Client: Which surface does this antibody Fv cover on its target, bacterial large ribosomal subunit protein uL29?

Target: MNAKEIRDRSDDELRKALGDLEEQLFKLRFQKSTGQIENPIKIREVRKDIARVLTVMGERQTEGSV

Starting design: VH: QVQLQESGPGLVKPSETLSLTCTVSGGSISSSKYLWGWIRQPPGKGLEWIGSINYKGTTDYNPSLKSRVTISVDTSKNQFSLKMNSMTAADTAVYYCARESVYLITGSRPGFYRPFDYWGQGTLVTVSS VL: QSALTQPPSVSGAPGQRVAISCTGSSAYIGRHSFVHWYQQLPRTAPKLLIYGNDKRPSGVPDRFSGSQSGTSASLVITGLQPEDEADYFCQSFDFYTDLTVFGTGTKVTVL

In silico complex, binder last:
């Protein structure tokens, strides 16, 4: 996801996207730990998307407190 | 019932490499259900995770130690091992091996966690001239 | 430098209730992490006491219970017994880095 796609979403849409990304990361880590699949590129991509979503959510929280 | 036992030298000179082995009995190290970890505890202090390995050799390391740590597994001997380079007095500790059970939780509160469910008795490693 | 903070000590008389807190950032304790607890009797290895916030392994008495709320987790011992005098460590897993972290540890003293 790019920054524009994230910023165009509502707060509820961002919360759902965050939850979906976190569950995806848990599944990838489980697959790595159990010897099924190692996908370090995908893990990095999911972590970056989580960080971007959290940053936008944090910005909105600061703006909304005005 | 699974049992873990650490073995290796109890005394290491400064700048030398620590080499420890954990022997697993009462269960197989060749299992996708588990990871195998090393944890240390300086005398009178808390616990510090060093790293973990699965049966295929995939490792996770504590970032603060990663540059000098190597963990390996030998499934034919039912063992896993720790090498830690460039030992100093600050590395004096009891070293434990332990088994991790891996959990994936899906649904309304998804999660991933891996508690240490069985521990070896520990071995004291002293770094001294 | 532990990311999980515990009180250094707690005490209670036999039969009383004690609680041990474990506090961290949302990366370590929150909606995407689960807390485990270990008991370390004097001069012994740690033993898994609670996992997944509130689950007891087979053989752990039900007077030990765990919970998690917000950025804090708690271990409660009811009916405190002399054999409960030990160090207790919480442990979590960093969601972002795969880092396993232990709490600072709490000594329980039975008066």
């Amino acid at each position: 996801m790019n920054a524009k796609e994230i910023r165009d979403r509502s707060d509820d849409e961002l919360r759902k996207a965050l939850g979906d990304l976190e569950e995806q990361l848990f599944k990838l880590r489980f697959q790595k730990s159990t010897g099924q699949i190692e996908n370090p590129i995908k893990i990095r991509e999911v972590r970056k998307d989580i960080a971007r979503v959290l940053t936008v959510m944090g910005e909105r929280q600061t703006e909304g407190s005005v | 019932q699974v049992q873990l036992q650490e073995s290796g030298p109890g005394l290491v000179k400064p700048s030398e490499t620590l080499s420890l082995t954990c022997t697993v009995s009462g269960g197989s190290i060749s299992s996708s259900k588990y990871l195998w970890g090393w944890i240390r505890q300086p005398p009178g202090k808390g616990l510090e995770w060093i790293g973990s390995i699965n049966y295929k050799g995939t490792t996770d390391y504590n970032p603060s130690l990663k540059s000098r740590v190597t963990i390996s597994v030998d499934t034919s001997k039912n063992q896993f091992s720790l090498k830690m380079n460039s030992m100093t007095a600050a590395d004096t500790a009891v070293y434990y091996c332990a088994r991790e059970s891996v959990y994936l939780i899906t649904g309304s509160r998804p999660g991933f966690y891996r508690p240490f469910d069985y521990w070896g008795q520990g071995t004291l490693v002293t770094v001294s001239s | 430098q532990s990311a999980l903070t515990q009180p250094p000590s707690v005490s209670g008389a036999p039969g009383q209730r004690v609680a041990i807190s474990c506090t961290g950032s949302s990366a370590y304790i929150g909606r995407h992490s689960f807390v485990h607890w270990y008991q370390q009797l004097p001069r012994t290895a740690p033993k898994l006491l609670i996992y997944g916030n509130d689950k007891r392994p087979s053989g752990v008495p039900d007077r030990f219970s765990g919970s998690q709320s917000g950025t804090s987790a708690s271990l409660v011992i009811t009916g405190l017994q002399p054999e409960d005098e030990a160090d207790y460590f919480c442990q979590s897993f960093d969601f972002y880095t795969d880092l396993t972290v232990f709490g600072t540890g709490t000594k329980v003293t039975v008066l």

Consultant: Mainly a helical face running from target Glu22 to Thr34, plus the following loop and part of another helix around Arg47 and Ile50. Numbering is sequential along each chain. All structures and outcomes here come from computed predictions, not measurements.

Client: Would proline in place of heavy Tyr55, with isoleucine in place of heavy Pro110, leave the antibody binding any differently?

Consultant: Yes, it is predicted to bind far more weakly. Heavy Tyr55 in CDR-H2 grazes target Thr34, and heavy Pro110 in CDR-H3 rests on target Glu23 and Phe26. The candidate has no reliable pose. Adding or removing proline may reshape either loop.

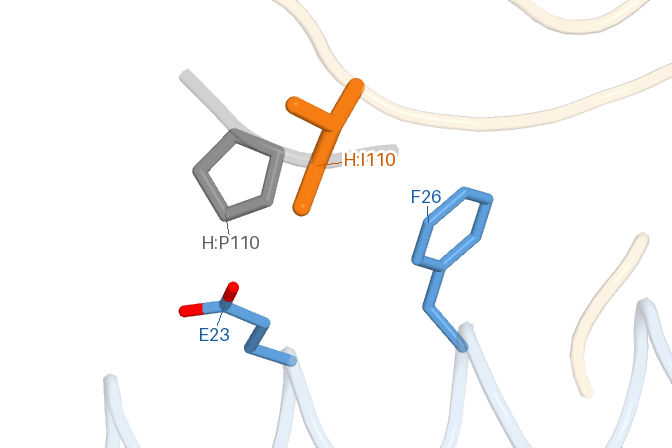
Isoleucine in place of heavy Pro110 near target Glu23 and Phe26, with the old side chain gray, the new orange and the target blue. The close-ups each come from a single predicted structure, whose polar contacts are dashed; the text follows the consensus of the predictions, so the two can differ.

Client: Suppose someone puts phenylalanine in place of light Tyr28 and tyrosine in place of light Phe93. Is that an upgrade?

Consultant: Yes, a predicted upgrade, and this becomes the working design. Light position 28 in CDR-L1 has no steady contact either way, while light 93 in CDR-L3 eases away from target Arg29. Nearby, light Tyr96 gains packing on target Leu25 and Arg47, and light Asp98 a salt bridge to target Lys32. These may outweigh packing lost at target Ser33 and Leu54.

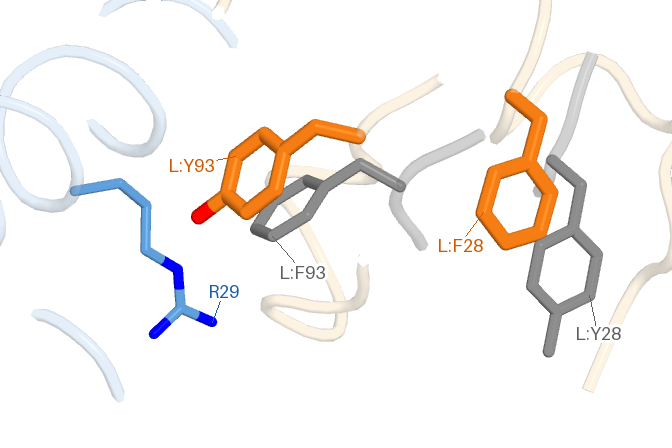
Tyrosine in place of light Phe93 and phenylalanine in place of light Tyr28, with target Arg29.

Client: With asparagine in place of light Phe95 and tyrosine in place of light Leu99, does it still hold on as well?

Consultant: No, it is expected to hold less well. In CDR-L3, light Phe95 covers target Glu22, Leu25 and Phe26. Asparagine keeps the backbone hydrogen bond to target Arg29 but gives up that packing, a likely cost. Light position 99 makes no lasting contact with either side chain.

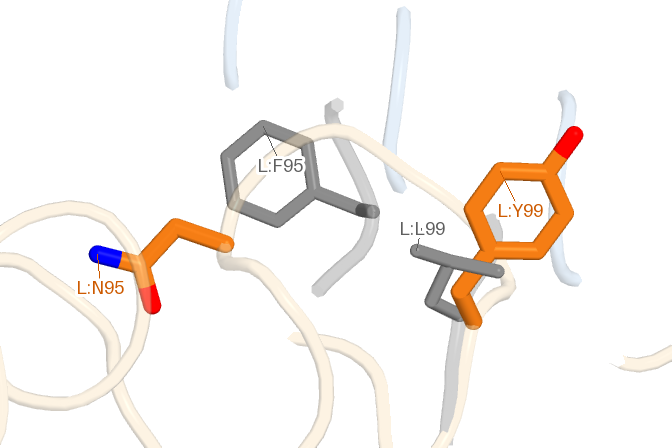
Asparagine in place of light Phe95 and tyrosine in place of light Leu99, with the old binder laid onto the new pose.

Client: Does glutamate in place of heavy Ser101, with tyrosine in place of light Phe28, give better affinity?

Consultant: No, predicted affinity is about equal, so the working design stays. Neither the CDR-H3 position nor the CDR-L1 position engages the target steadily, before or after.

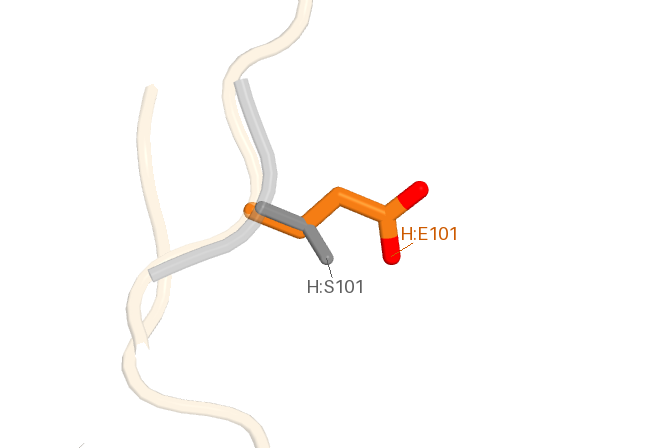
Glutamate in place of heavy Ser101.

Client: Would aspartate in place of light Phe95 and histidine in place of light Asp98 change binding?

Consultant: Yes, modelled binding is far weaker, with no dependable pose. Light Asp98 pairs with target Arg29 and Lys32, salt bridges that a mostly neutral histidine would struggle to keep. Aspartate at light 95 also brings charge to a largely hydrophobic patch. Either could hurt.

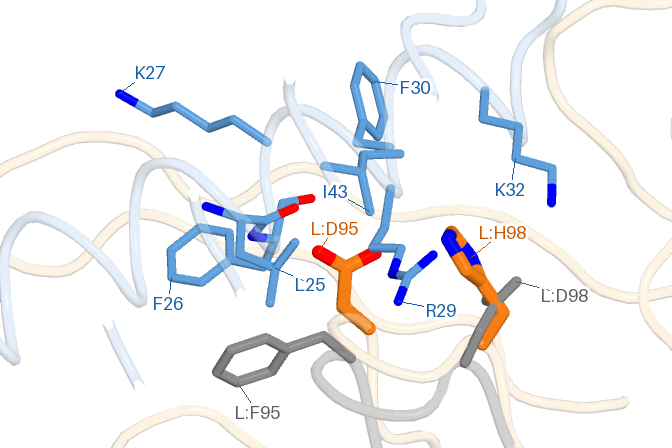
Aspartate in place of light Phe95 and histidine in place of light Asp98, overlaid on the earlier pose near target Leu25, Phe26, Arg29 and Lys32.

Client: Suppose glycine goes in place of both heavy Leu35 and heavy Asp60. An upgrade?

Consultant: No, a large predicted downgrade, and the docking becomes uncertain. Heavy Leu35 in CDR-H1 sits against target Ser33, while heavy Asp60 in CDR-H2 has no stable contact in the working design. Two glycines may remove support and loosen the loops.

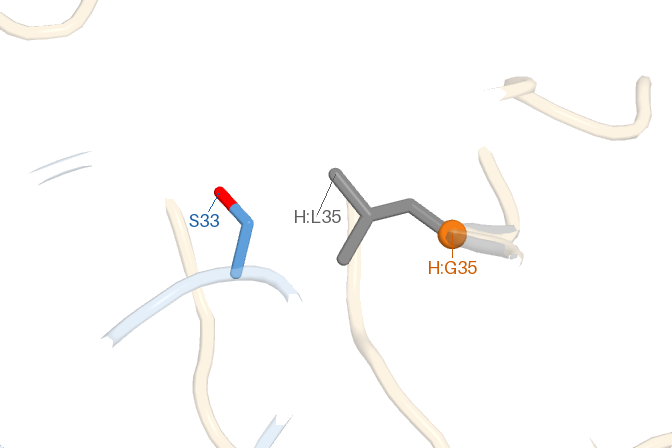
Glycine in place of heavy Leu35, overlaid on the earlier pose beside target Ser33.

Client: Does a candidate with leucine in place of light Arg31 and tyrosine in place of light Phe95 hold on as well?

Consultant: Yes, about as well in the prediction, though it is not carried forward. Leucine drops the CDR-L1 salt bridge to target Glu22. Tyrosine preserves the ring's contacts and adds packing against target Arg29. Either the bridge matters little or the tyrosine compensates.

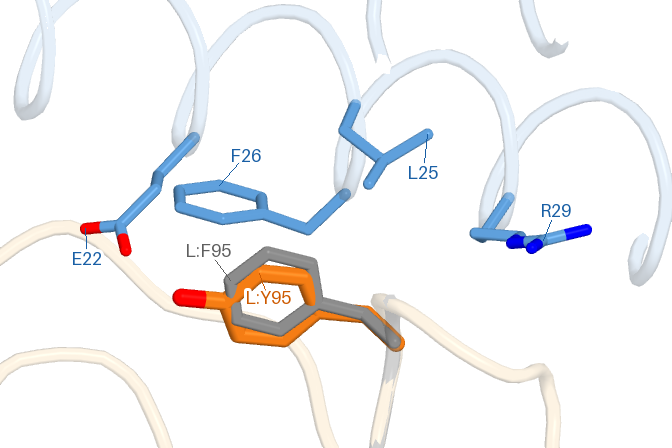
Tyrosine in place of light Phe95, with target Glu22, Leu25, Phe26 and Arg29.

Client: Does phenylalanine in place of heavy Leu35, with serine in place of light Phe95, improve affinity?

Consultant: No, computed affinity is far poorer, and no trustworthy pose emerges. Serine is probably too small and polar to cover target Leu25 and Phe26, while phenylalanine may crowd the space by target Ser33.

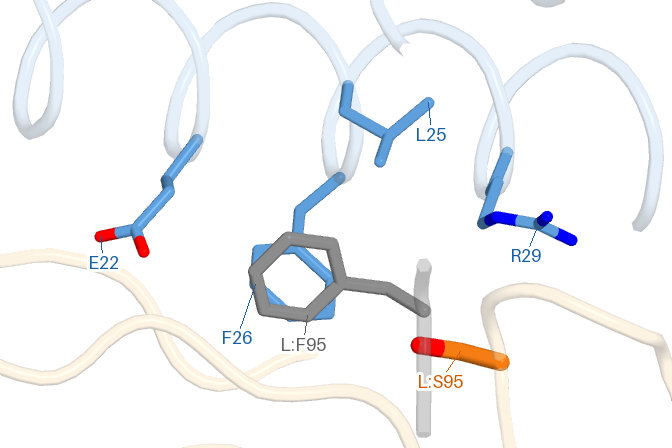
Serine in place of light Phe95, with target Glu22, Leu25, Phe26 and Arg29.

Client: Would lysine in place of heavy Leu35 and glutamine in place of heavy Tyr103 make a difference?

Consultant: Yes, far weaker predicted binding, without a settled pose. Lysine may bury a charge where leucine meets target Ser33. Heavy Tyr103 only brushes target Phe30, but its ring might support CDR-H3.

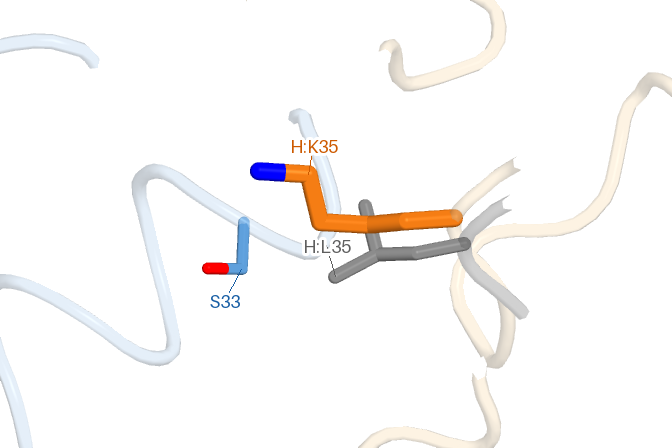
Lysine in place of heavy Leu35, beside target Ser33.

Client: Suppose we take phenylalanine in place of heavy Gly111 and isoleucine in place of light Thr97. Is binding upgraded?

Consultant: No, the prediction is a steep downgrade. Heavy 111 still just skims target Phe26, and light 97 grazes target Arg47 as well as Arg29 now. Elsewhere, light His32 loses its packing on target Phe26, and light Tyr96 its packing on target Arg47. The added bulk may displace neighbouring loops.

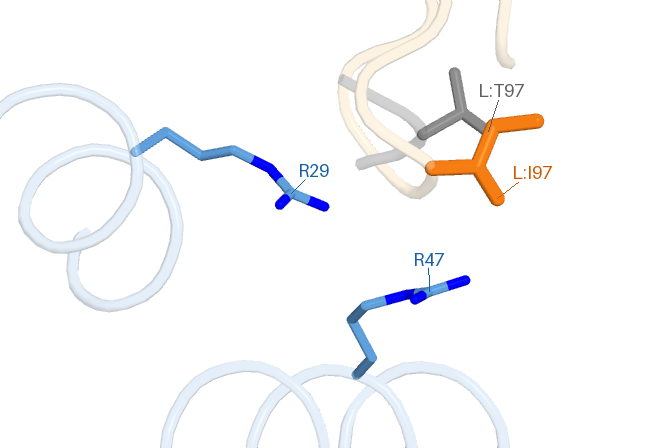
Isoleucine in place of light Thr97, with target Arg29 and Arg47.

Client: With threonine in place of heavy Leu35 and phenylalanine in place of light Tyr96, is the hold as good?

Consultant: Yes, the modelled hold is about as good, and the working design stands. Threonine still meets target Ser33. Phenylalanine loses target Leu25 but keeps packing on Arg47 and Ile50, along with both backbone hydrogen bonds, so the hydroxyl seems dispensable here.

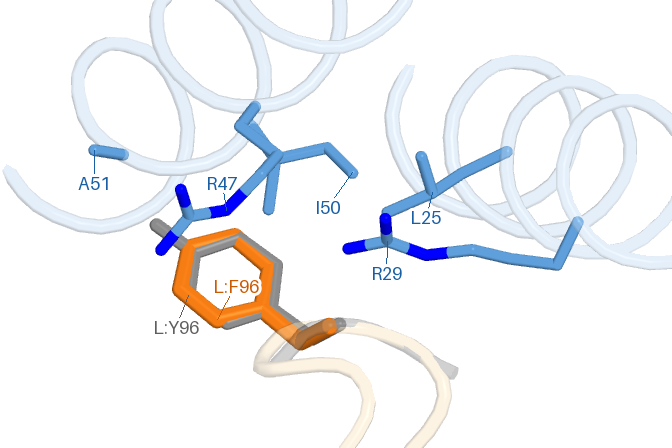
Phenylalanine in place of light Tyr96, with target Leu25, Arg29, Arg47 and Ile50.

Client: Does serine in place of both heavy Phe112 and light Tyr93 give better affinity?

Consultant: No, far poorer predicted affinity. Heavy Phe112 in CDR-H3 lies across target Phe26, Arg29 and Phe30, whereas serine scarcely reaches Phe26. Light 93 loses its faint touch on target Arg29, and light Tyr96 and Asp98 lose contacts too. Removing both rings probably hollows out the centre of the interface.

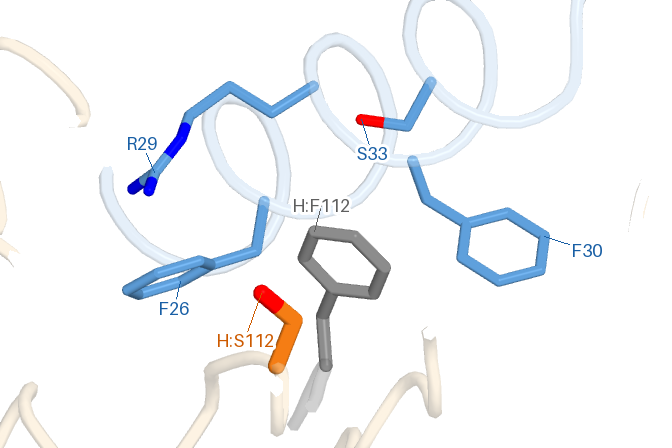
Serine in place of heavy Phe112, with target Phe26, Arg29, Phe30 and Ser33.

Client: Would glutamine in place of heavy Lys56 and tyrosine in place of heavy Arg114 alter binding?

Consultant: Yes, it is computed to be much weaker. Heavy Lys56 in CDR-H2 hydrogen-bonds to the backbone of target Gly35, and heavy Arg114 in CDR-H3 to target Ser33. Both bonds may suffer, but the candidate's pose is too uncertain to tell.

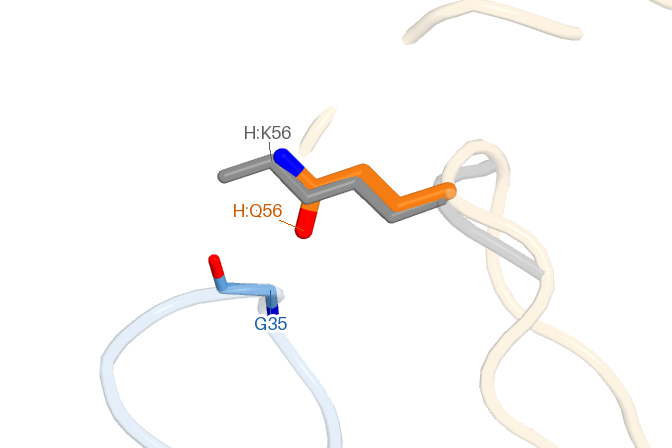
Glutamine in place of heavy Lys56, overlaid on the earlier pose beside target Gly35.

Client: Suppose serine goes in place of heavy Ile105 and isoleucine in place of light Thr97. Is that an upgrade?

Consultant: Yes, a predicted upgrade, and both mutations join the working design. Heavy 105 in CDR-H3 has no steady contact either way. Light Ile97 again brushes target Arg29 and Arg47, while light Tyr96 trades packing on target Leu25 and Arg47 for packing and a hydrogen bond at Glu22. Neither mutation can take sole credit, but the result points to heavy Phe111 as the trouble in the earlier pairing.

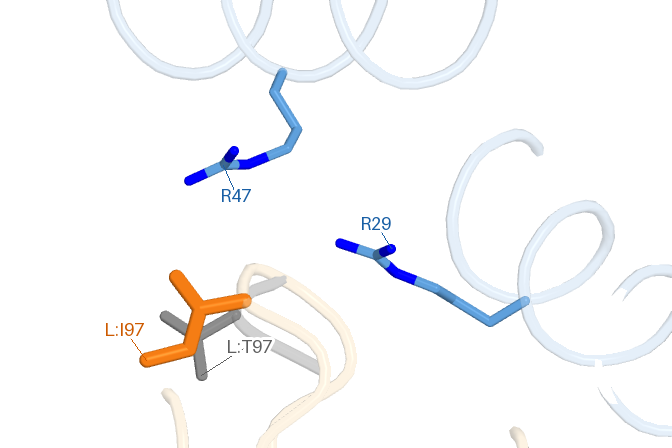
Isoleucine in place of light Thr97, beside target Arg29 and Arg47.

Client: Does it hold as well with isoleucine in place of heavy Tyr55 and leucine in place of heavy Phe112?

Consultant: Yes, it is expected to hold just as well, and neither mutation is kept. Isoleucine gives up only a glancing contact with target Thr34. Leucine still covers target Phe26, Arg29 and Phe30, suggesting that hydrophobic bulk matters more here than aromaticity.

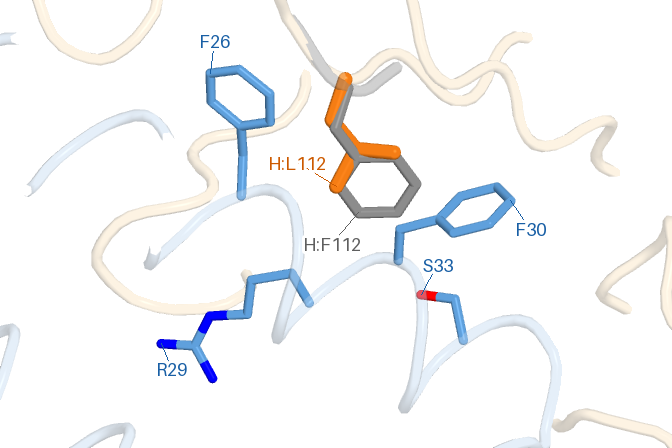
Leucine in place of heavy Phe112, with target Phe26, Arg29, Phe30 and Ser33.

Client: Does lysine in place of heavy Arg114, with asparagine in place of light Asp94, give better affinity than the working design has?

Consultant: Yes, better predicted affinity, so both are kept. Lysine loses arginine's slight touch on target Ser33, and light 94 in CDR-L3 has no steady contact before or after, so the benefit looks indirect. Heavy Asp60 gains a salt bridge to target Lys32, light Arg31 reaches target Leu18, and light Tyr96 moves from target Glu22 back to Leu25, although light His32 leaves target Phe26.

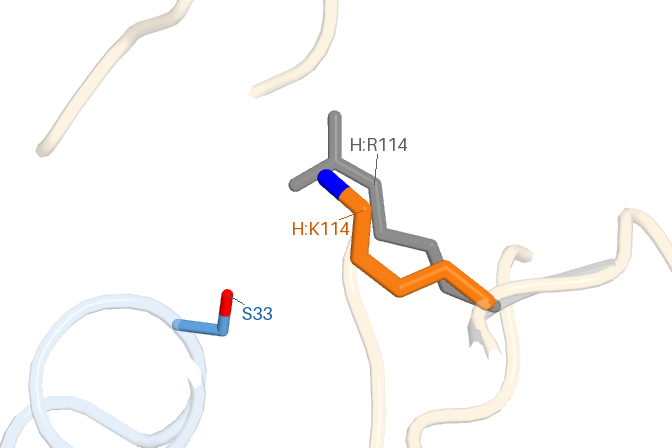
Lysine in place of heavy Arg114, with target Ser33.

Client: Which design comes out best overall?

Consultant: That one, predicted to bind far better than the start. It carries heavy Ser105 and Lys114, and light Phe28, Tyr93, Asn94 and Ile97.

Final design: VH: QVQLQESGPGLVKPSETLSLTCTVSGGSISSSKYLWGWIRQPPGKGLEWIGSINYKGTTDYNPSLKSRVTISVDTSKNQFSLKMNSMTAADTAVYYCARESVYLSTGSRPGFYKPFDYWGQGTLVTVSS VL: QSALTQPPSVSGAPGQRVAISCTGSSAFIGRHSFVHWYQQLPRTAPKLLIYGNDKRPSGVPDRFSGSQSGTSASLVITGLQPEDEADYFCQSYNFYIDLTVFGTGTKVTVL

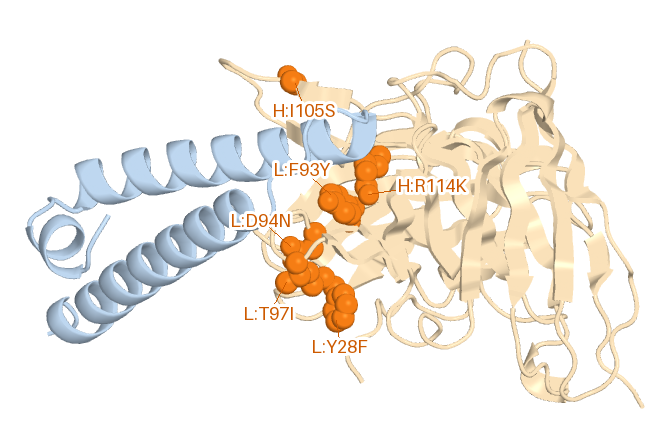
The final complex, with the target pale blue, the binder pale orange and side chains that differ from the start as orange spheres.

Client: So what does this target want from a binder?

Consultant: The predictions favor hydrophobic cover over target Leu25, Phe26 and Phe30: phenylalanine or tyrosine at light 95 and phenylalanine or leucine at heavy 112, flanked by heavy Val102, Leu104 and Pro110. An aromatic ring at light 96 suits target Arg47 and Ile50, and leucine or threonine at heavy 35 fits against target Ser33.

Around that core, they favor keeping the polar contacts. The CDR-L3 backbone bonds to target Arg29 and Arg47, heavy Asn54 and Lys56 bond to the target backbone near the helix end, and a binder aspartate pairs with target Lys32. The gains come from positions with little direct contact in the final design, apparently by adjusting their neighbours.

They disfavor small polar residues at light 95 or heavy 112, glycine, lysine or phenylalanine at heavy 35, bulk at heavy 111, and proline changes in the contacting loops. Because the mutations come in pairs, each single-position preference remains an inference.